The starting design is a 63-residue minibinder that lays two helices against a bacterial thioredoxin domain-containing protein. All structures and binding effects described here are computed predictions, not experimental results.

Target sequence: MVSLTTPVCDFGWKAPDFSLPGVDGMAWTPLDAMGPKGLLVMFICNHCPYVKAIRPRLVRDLAELKRDHGIHAIAIMSNDPAEYPEDSFENMKQVARDFDFPFPYVIDETQQVAKAYGAVCTPDFFGFNRSFELQYRGRFDASRKETAPEDARRDLFEAMKEVAATQRGPAEQIPSMGCSIKWKEA

Starting design: NEEERRIEKILDAILDILLAMIKRLRRKGDEGARAMAEILRKIFSIILEELRRRKERRERRER

Computed backbone of the complex, before any changes:
């Protein structure tokens, strides 16, 4: 199993468009998901220990960002579920219900969206301002496969608050680390 | 200049309104609402591109 880190934020890079089916039965585009102050596009999956380690705090922080700061989010599952049954669309529905996701959870069946974004791992975060310009490509917090201490800095939360307030992200960002995306065979 | 910044603020406010309208129409969900949302998405894209272009021109002049 390969753990990967995300590349440096390419400030100003424009979000690729998509239309993906969500667990709610609706199709979602970046515009549908966009908040008044910005959008977080995140690549996650159901099975990844890096995602599991942050998931309760991710839900809490994104609910707060949506409620108080005008930052909305969308979660994209791009893993090949044939080799990883826990990542099935049915299990995506269950996870979204179990954790009360405050954002749509969509499946990237063809993996073309993951490729267009240059996503490398789960979790991989792309924080955009209201103009769909990339301002954050950093970690959630100091968690790895184990959850960080309760008093750890809330890196993603603070960064996206800054994007909400200024439309720009922090100059220094710490890469996310996660499990490699499980690509389908050609 | 000050007039260009005012125009940018006006365009930004229009984008806020369009976004709110698109989201409301999506929640409504009927065929008429979906058709109207599609129109508003196109308008949003045009205005967003114009705002971005204006900001780039202003920033180049202010260098």
């Amino acid at each position: 199993m390969v753990s990967l880190t995300t590349p440096v934020c390419d400030f100003g890079w424009k979000a690729p468009d998509f239309s993906l089916p969500g667990v709610d039965g609706m199709a979602w585009t970046p515009l549908d998901a966009m908040g008044p102050k910005g959008l977080l596009v995140m690549f996650i999956c159901n099975h990844c220990p890096y995602v599991k380690a942050i998931r309760p705090r991710l839900v809490r922080d994104l609910a707060e960002l949506k409620r108080d700061h005008g930052i909305h989010a969308i979660a994209i599952m791009s893993n090949d579920p044939a080799e990883y049954p826990e990542d099935s669309f049915e299990n995506m529905k269950q996870v979204a219900r179990d954790f009360d996701f405050p954002f749509p959870y969509v499946i990237d069946e063809t993996q073309q969206v993951a490729k267009a974004y240059g996503a490398v791992c789960t979790p991989d975060f792309f924080g955009f301002n209201r103009s769909f310009e990339l301002q954050y490509r950093g970690r959630f917090d100091a968690s790895r496969k184990e959850t960080a201490p309760e008093d750890a800095r809330r890196d993603l939360f603070e960064a996206m608050k800054e994007v909400a307030a200024t439309q720009r992200g922090p100059a220094e960002q710490i890469p996310s680390m996660g499990c490699s995306i499980k690509w389908k065979e050609a | 200049n000050e007039e260009e910044r005012r125009i940018e603020k006006i365009l930004d406010a229009i984008l806020d309104i369009l976004l709110a309208m698109i989201k409301r129409l999506r929640r409504k969900g009927d065929e008429g609402a979906r058709a109207m949302a599609e129109i508003l998405r196109k308008i949003f894209s045009i205005i967003l591109e114009e705002l971005r272009r204006r900001k780039e021109r202003r920033e180049r002049r202010e260098r």

On the binder's first helix, D12 and D16 pair with target R130, L19 rests on target M34, and R26 lies against target strand residues M26 and W28. On the second, R41 and F44 meet target L31, while L48 and R52 reach target F132 and K14, respectively. Each mutant is made from the best design so far, the incumbent.

## Mutant 1: K23R and R41L

With K23R and R41L, the design is predicted to bind far more poorly than the incumbent. K23 donates hydrogen bonds to the target backbone at D32 and M34, and R41 forms a salt bridge with target D32. Leucine cannot keep that bridge, but the mutant has no reliable placement, so the cause remains uncertain.

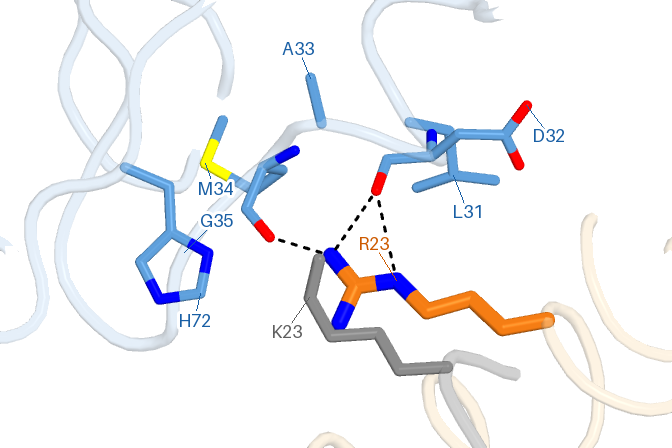
K23R, with the old side chain gray, the new one orange, and target residues including D32, M34 and H72 blue. Here and below, any dashes link polar atoms that lie close in one sampled model; the discussion ignores those that don't recur across predictions.

## Mutant 2: R26K and L48D

Think of R26K with L48D as a large predicted downgrade. Besides its packing, R26 bonds to the backbone of target A27 and pairs with target D32, while L48 lies against target S131 and F132. No dependable complex emerges. Lysine may not reproduce arginine's flat contact surface, and aspartate may be costly to bury beside an aromatic ring.

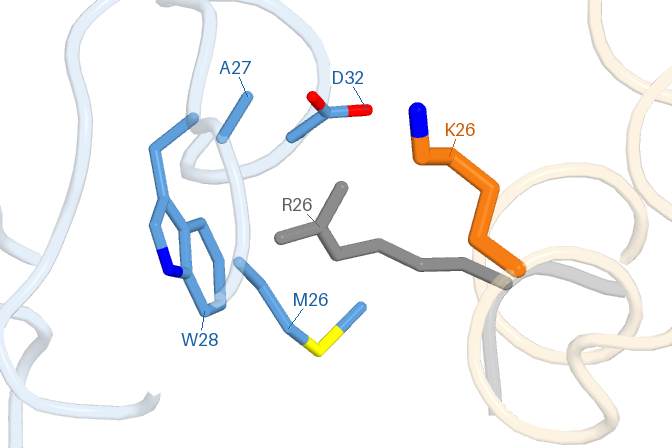
R26K, overlaid on the earlier pose, beside target M26, A27, W28 and D32.

## Mutant 3: L19H and K55R

Once L19H and K55R go in, the incumbent is expected to be outperformed. H19 retains leucine's packing on target M34 and adds both packing and a backbone hydrogen bond at target L31. R55 bonds to target S131, whereas K55 has no steady partner.

Binder F44 also gains target F132, although D12 and L15 lose contacts with target R130, and K23 loses its bond to target D32. The new contacts plausibly outweigh these losses. Both substitutions are carried forward.

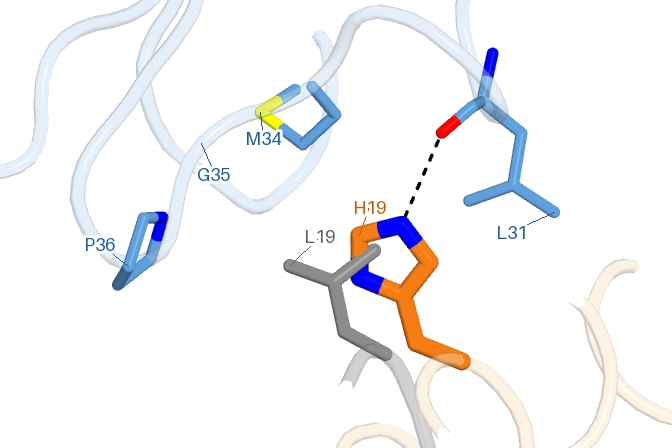
L19H beside target L31, M34, G35 and P36.

## Mutant 4: R26M and R52S

Predicted affinity falls sharply with R26M and R52S. In the incumbent, R52 bonds to the backbone of target S131 and pairs with target E133. Serine is probably too short for either, and methionine lacks the hydrogen-bond donors of R26, though the mutant's position is too uncertain to confirm this.

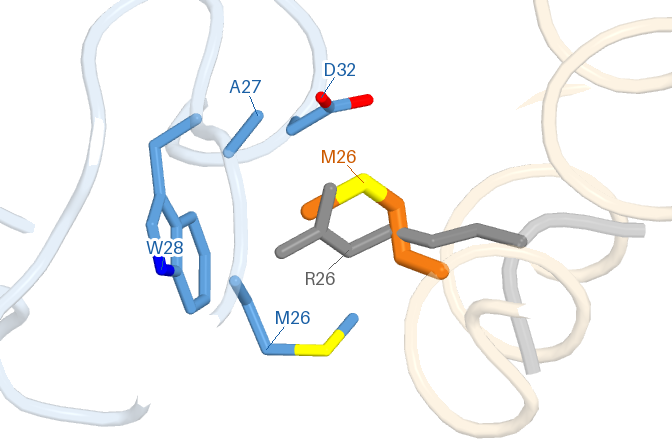
Binder R26M beside target M26, A27, W28 and D32.

## Mutant 5: D16T and R41A

D16T and R41A give a much poorer predicted binder. T16 trades a salt bridge with target R130 for a hydrogen bond. A41 only grazes target L31, giving up arginine's hydrogen bond to target T29 and salt bridge with D32. Binder R26 also loses its packing on target M26 and W28. Either missing charge pair could contribute.

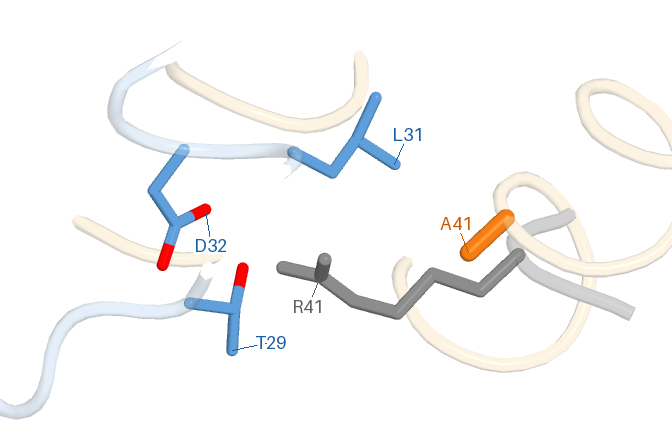
R41A beside target T29, L31 and D32.

## Mutant 6: R26Y and R52E

R26Y with R52E amounts to a severe downgrade in modelled binding. Both remove salt bridges, to target D32 and E133 respectively. Tyrosine may fit poorly against the strand, and glutamate may repel target E133, but there is no trustworthy bound structure to inspect.

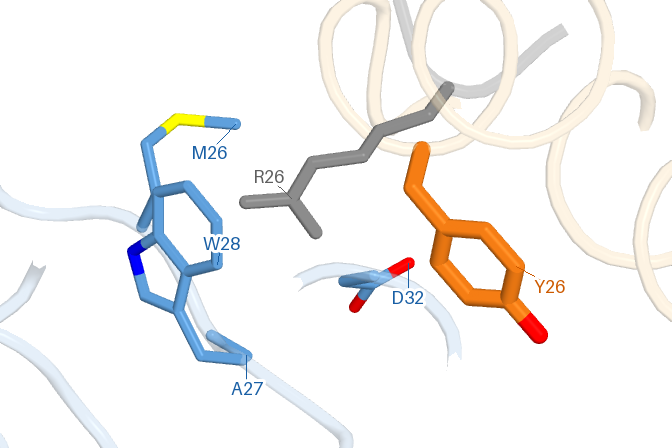
R26Y beside target M26, A27, W28 and D32.

## Mutant 7: R26H

With R26H alone, the mutant is predicted to outperform the incumbent. Histidine keeps the packing on target M26, W28 and D32 and the hydrogen bond to the A27 backbone, so the lost salt bridge appears dispensable.

The shorter side chain may let the first helix settle more snugly: binder H19 and K23 gain bonds to the backbone of target M34, and I22 now meets target L31. On the second helix, F44 releases target F132 and R55 loses its bond to target S131. R26H is kept.

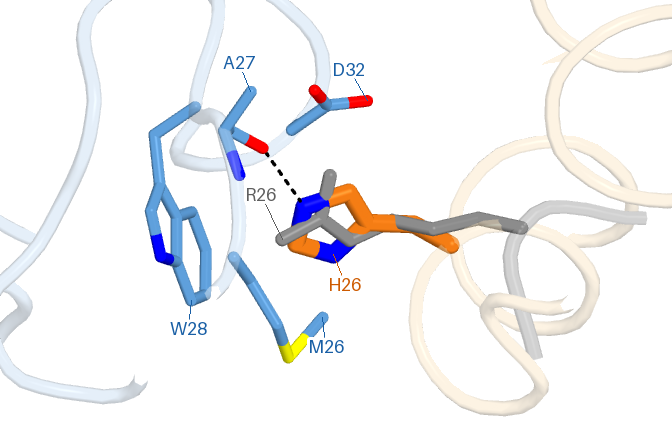
R26H beside target M26, A27, W28 and D32.

## Mutant 8: I22V and L48E

Computed affinity drops steeply with I22V and L48E. V22 still contacts target L31, but E48 only skims target S131, where leucine packs. The binder shifts: D12 and D16 pair with target K37, D16 leaves target R130, and H19 loses target L31. A carboxylate's preference for water may drive this movement, although the smaller valine could contribute.

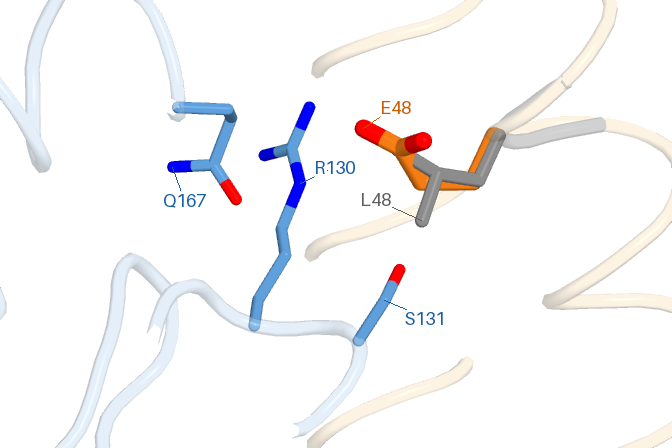
L48E, with the old binder overlaid on the new pose, near target R130, S131 and Q167.

## Mutant 9: E49Q and E59K

E49Q and E59K yield a poorer predicted binder than the incumbent. These second-helix glutamates only brush target K14 and R168, respectively, and their replacements find no lasting partner. Direct contacts do not explain the result, though weaker long-range attraction to those positive residues might.

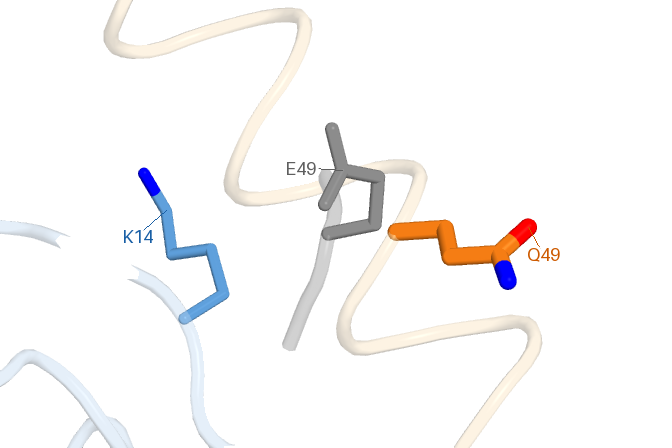
E49Q near target K14.

## Mutant 10: K23N and R52H

Consider K23N with R52H a large predicted step down. K23 bonds to target H72 and the M34 backbone, and the shorter asparagine does neither. H52 keeps the backbone bond to target S131 and packs against target K14, S131 and E133. Position 23 therefore looks the likelier cause, though it is not changed alone.

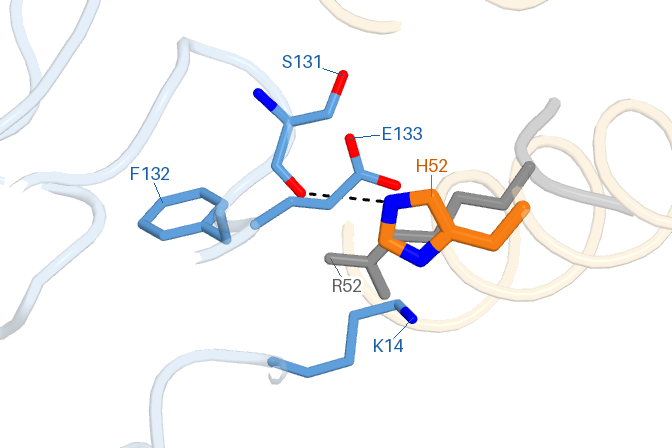
R52H beside target K14, S131, F132 and E133.

## Mutant 11: K23R and R55Y

If K23R and R55Y are made, the incumbent is expected to remain much the better binder. R23 preserves the charge yet loses lysine's bonds to target M34 and H72, suggesting that donor geometry matters here. Y55 gives up arginine's marginal contact with target S131 and finds no replacement.

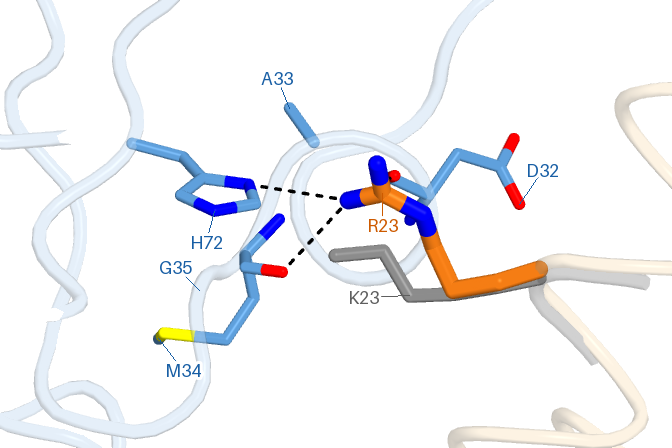
K23R beside target residues including D32, M34 and H72.

## Mutant 12: R27G and L48A

Modelled affinity decreases greatly with R27G and L48A. A48 no longer reaches target S131, while binder H19 loses its bond to target M34 and R52 leaves target K14. R27 has only a glancing contact with target M26 to lose, but glycine may destabilize the first helix.

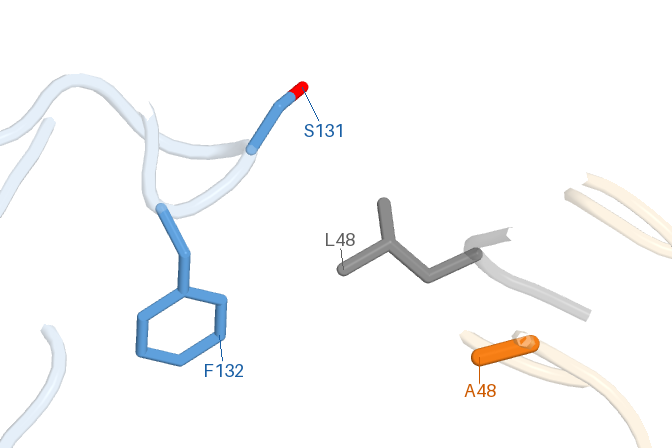
L48A beside target S131 and F132.

## Mutant 13: I22H and H26G

I22H and H26G make a far weaker predicted binder. Glycine removes the ring that rests on target M26 and W28 and bonds to A27, while H22 replaces a hydrophobic partner of target L31 with a polar one. Either could be damaging, but the mutant cannot be placed with confidence.

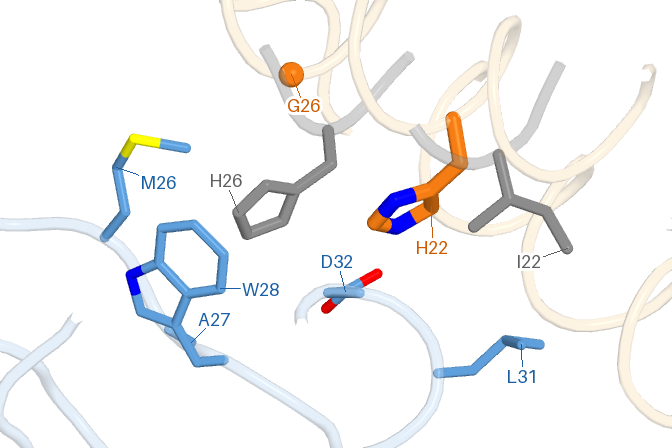
H26G and I22H, overlaid on the earlier pose, beside target M26, A27, W28, L31 and D32.

## Mutant 14: F44Y and R52W

Think of F44Y with R52W as a predicted upgrade. Y44 rests on target L31 just as phenylalanine does. W52 packs against target K14 and E133 and keeps the backbone bond to S131, and binder R55 regains its own bond to that serine.

Tryptophan offers a broad surface and a hydrogen-bond donor without placing a positive charge beside target K14. That may explain the gain, although tyrosine's share is not separated. Both substitutions join the incumbent.

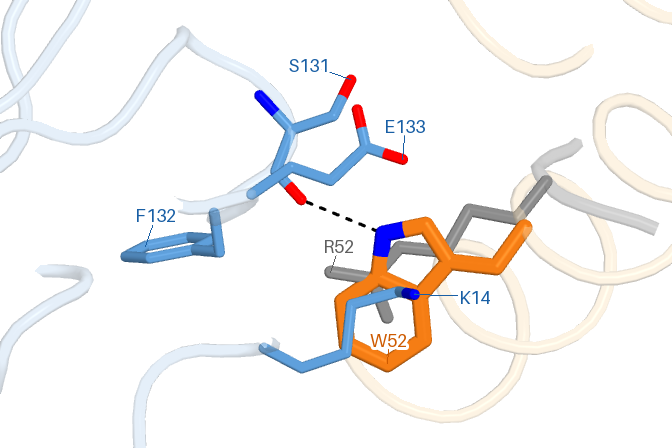
R52W beside target K14, S131, F132 and E133.

## Mutant 15: H26F and Y44F

If H26F and Y44F go ahead, the incumbent is predicted to stay far in front. F26 preserves the packing on target M26, W28 and D32 but cannot bond to the A27 backbone. F44 keeps target L31 and adds F132, and binder R55 gains a salt bridge with target E133. The missing hydrogen bond is the most visible explanation, though losing the tyrosine hydroxyl may also matter.

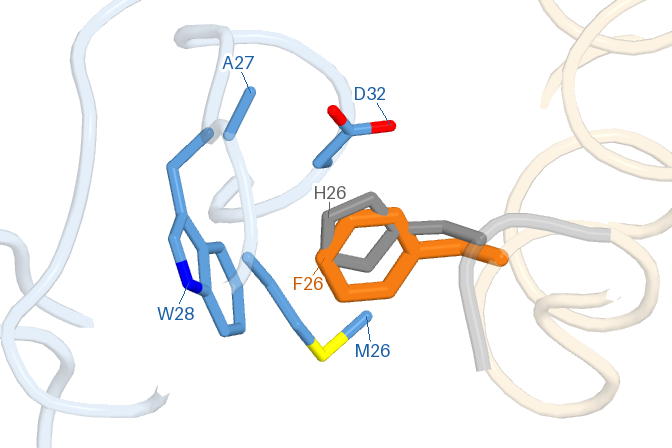
H26F beside target M26, A27, W28 and D32.

## What the target asks of a binder

The best design is mutant 14, which carries L19H, R26H, F44Y, R52W and K55R and is predicted to bind far better than the starting design.

Final design: NEEERRIEKILDAILDILHAMIKRLHRKGDEGARAMAEILRKIYSIILEELWRRRERRERRER

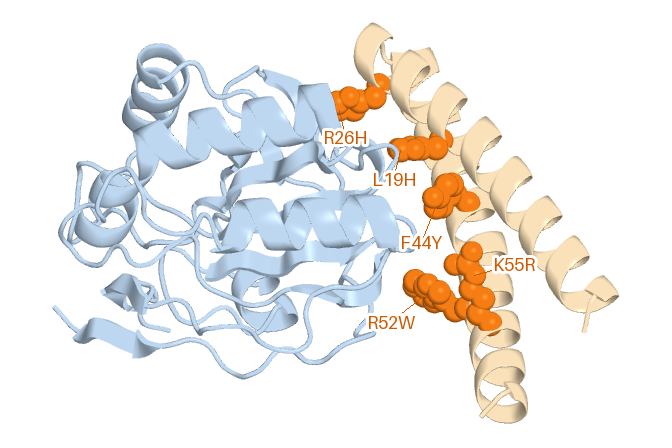
The final complex, with the target pale blue, the binder pale orange, and side chains that differ from the start as orange spheres.

The predictions favor side chains that pack against the target while hydrogen-bonding to its backbone: binder H19 at target L31 and M34, H26 at target A27, and W52 at target S131. Of these, only H26 is supported by a single substitution.

Around them, the favored design has acidic residues at 12 and 16 for target R130, arginine at 41 for target T29 and D32, and a long donor at 55 for target S131. Binder I22 and Y44 supply nonpolar surface for target L31, as L48 does for target F132. Lysine appears preferable at 23, although it is not among the final design's steady contacts.

The changes to avoid are inferred from paired substitutions. The predictions disfavor acidic or very small residues at binder position 48, side chains at 26 that cannot make the backbone bond, and removal of the charges at 16 and 41 or the peripheral glutamates at 49 and 59.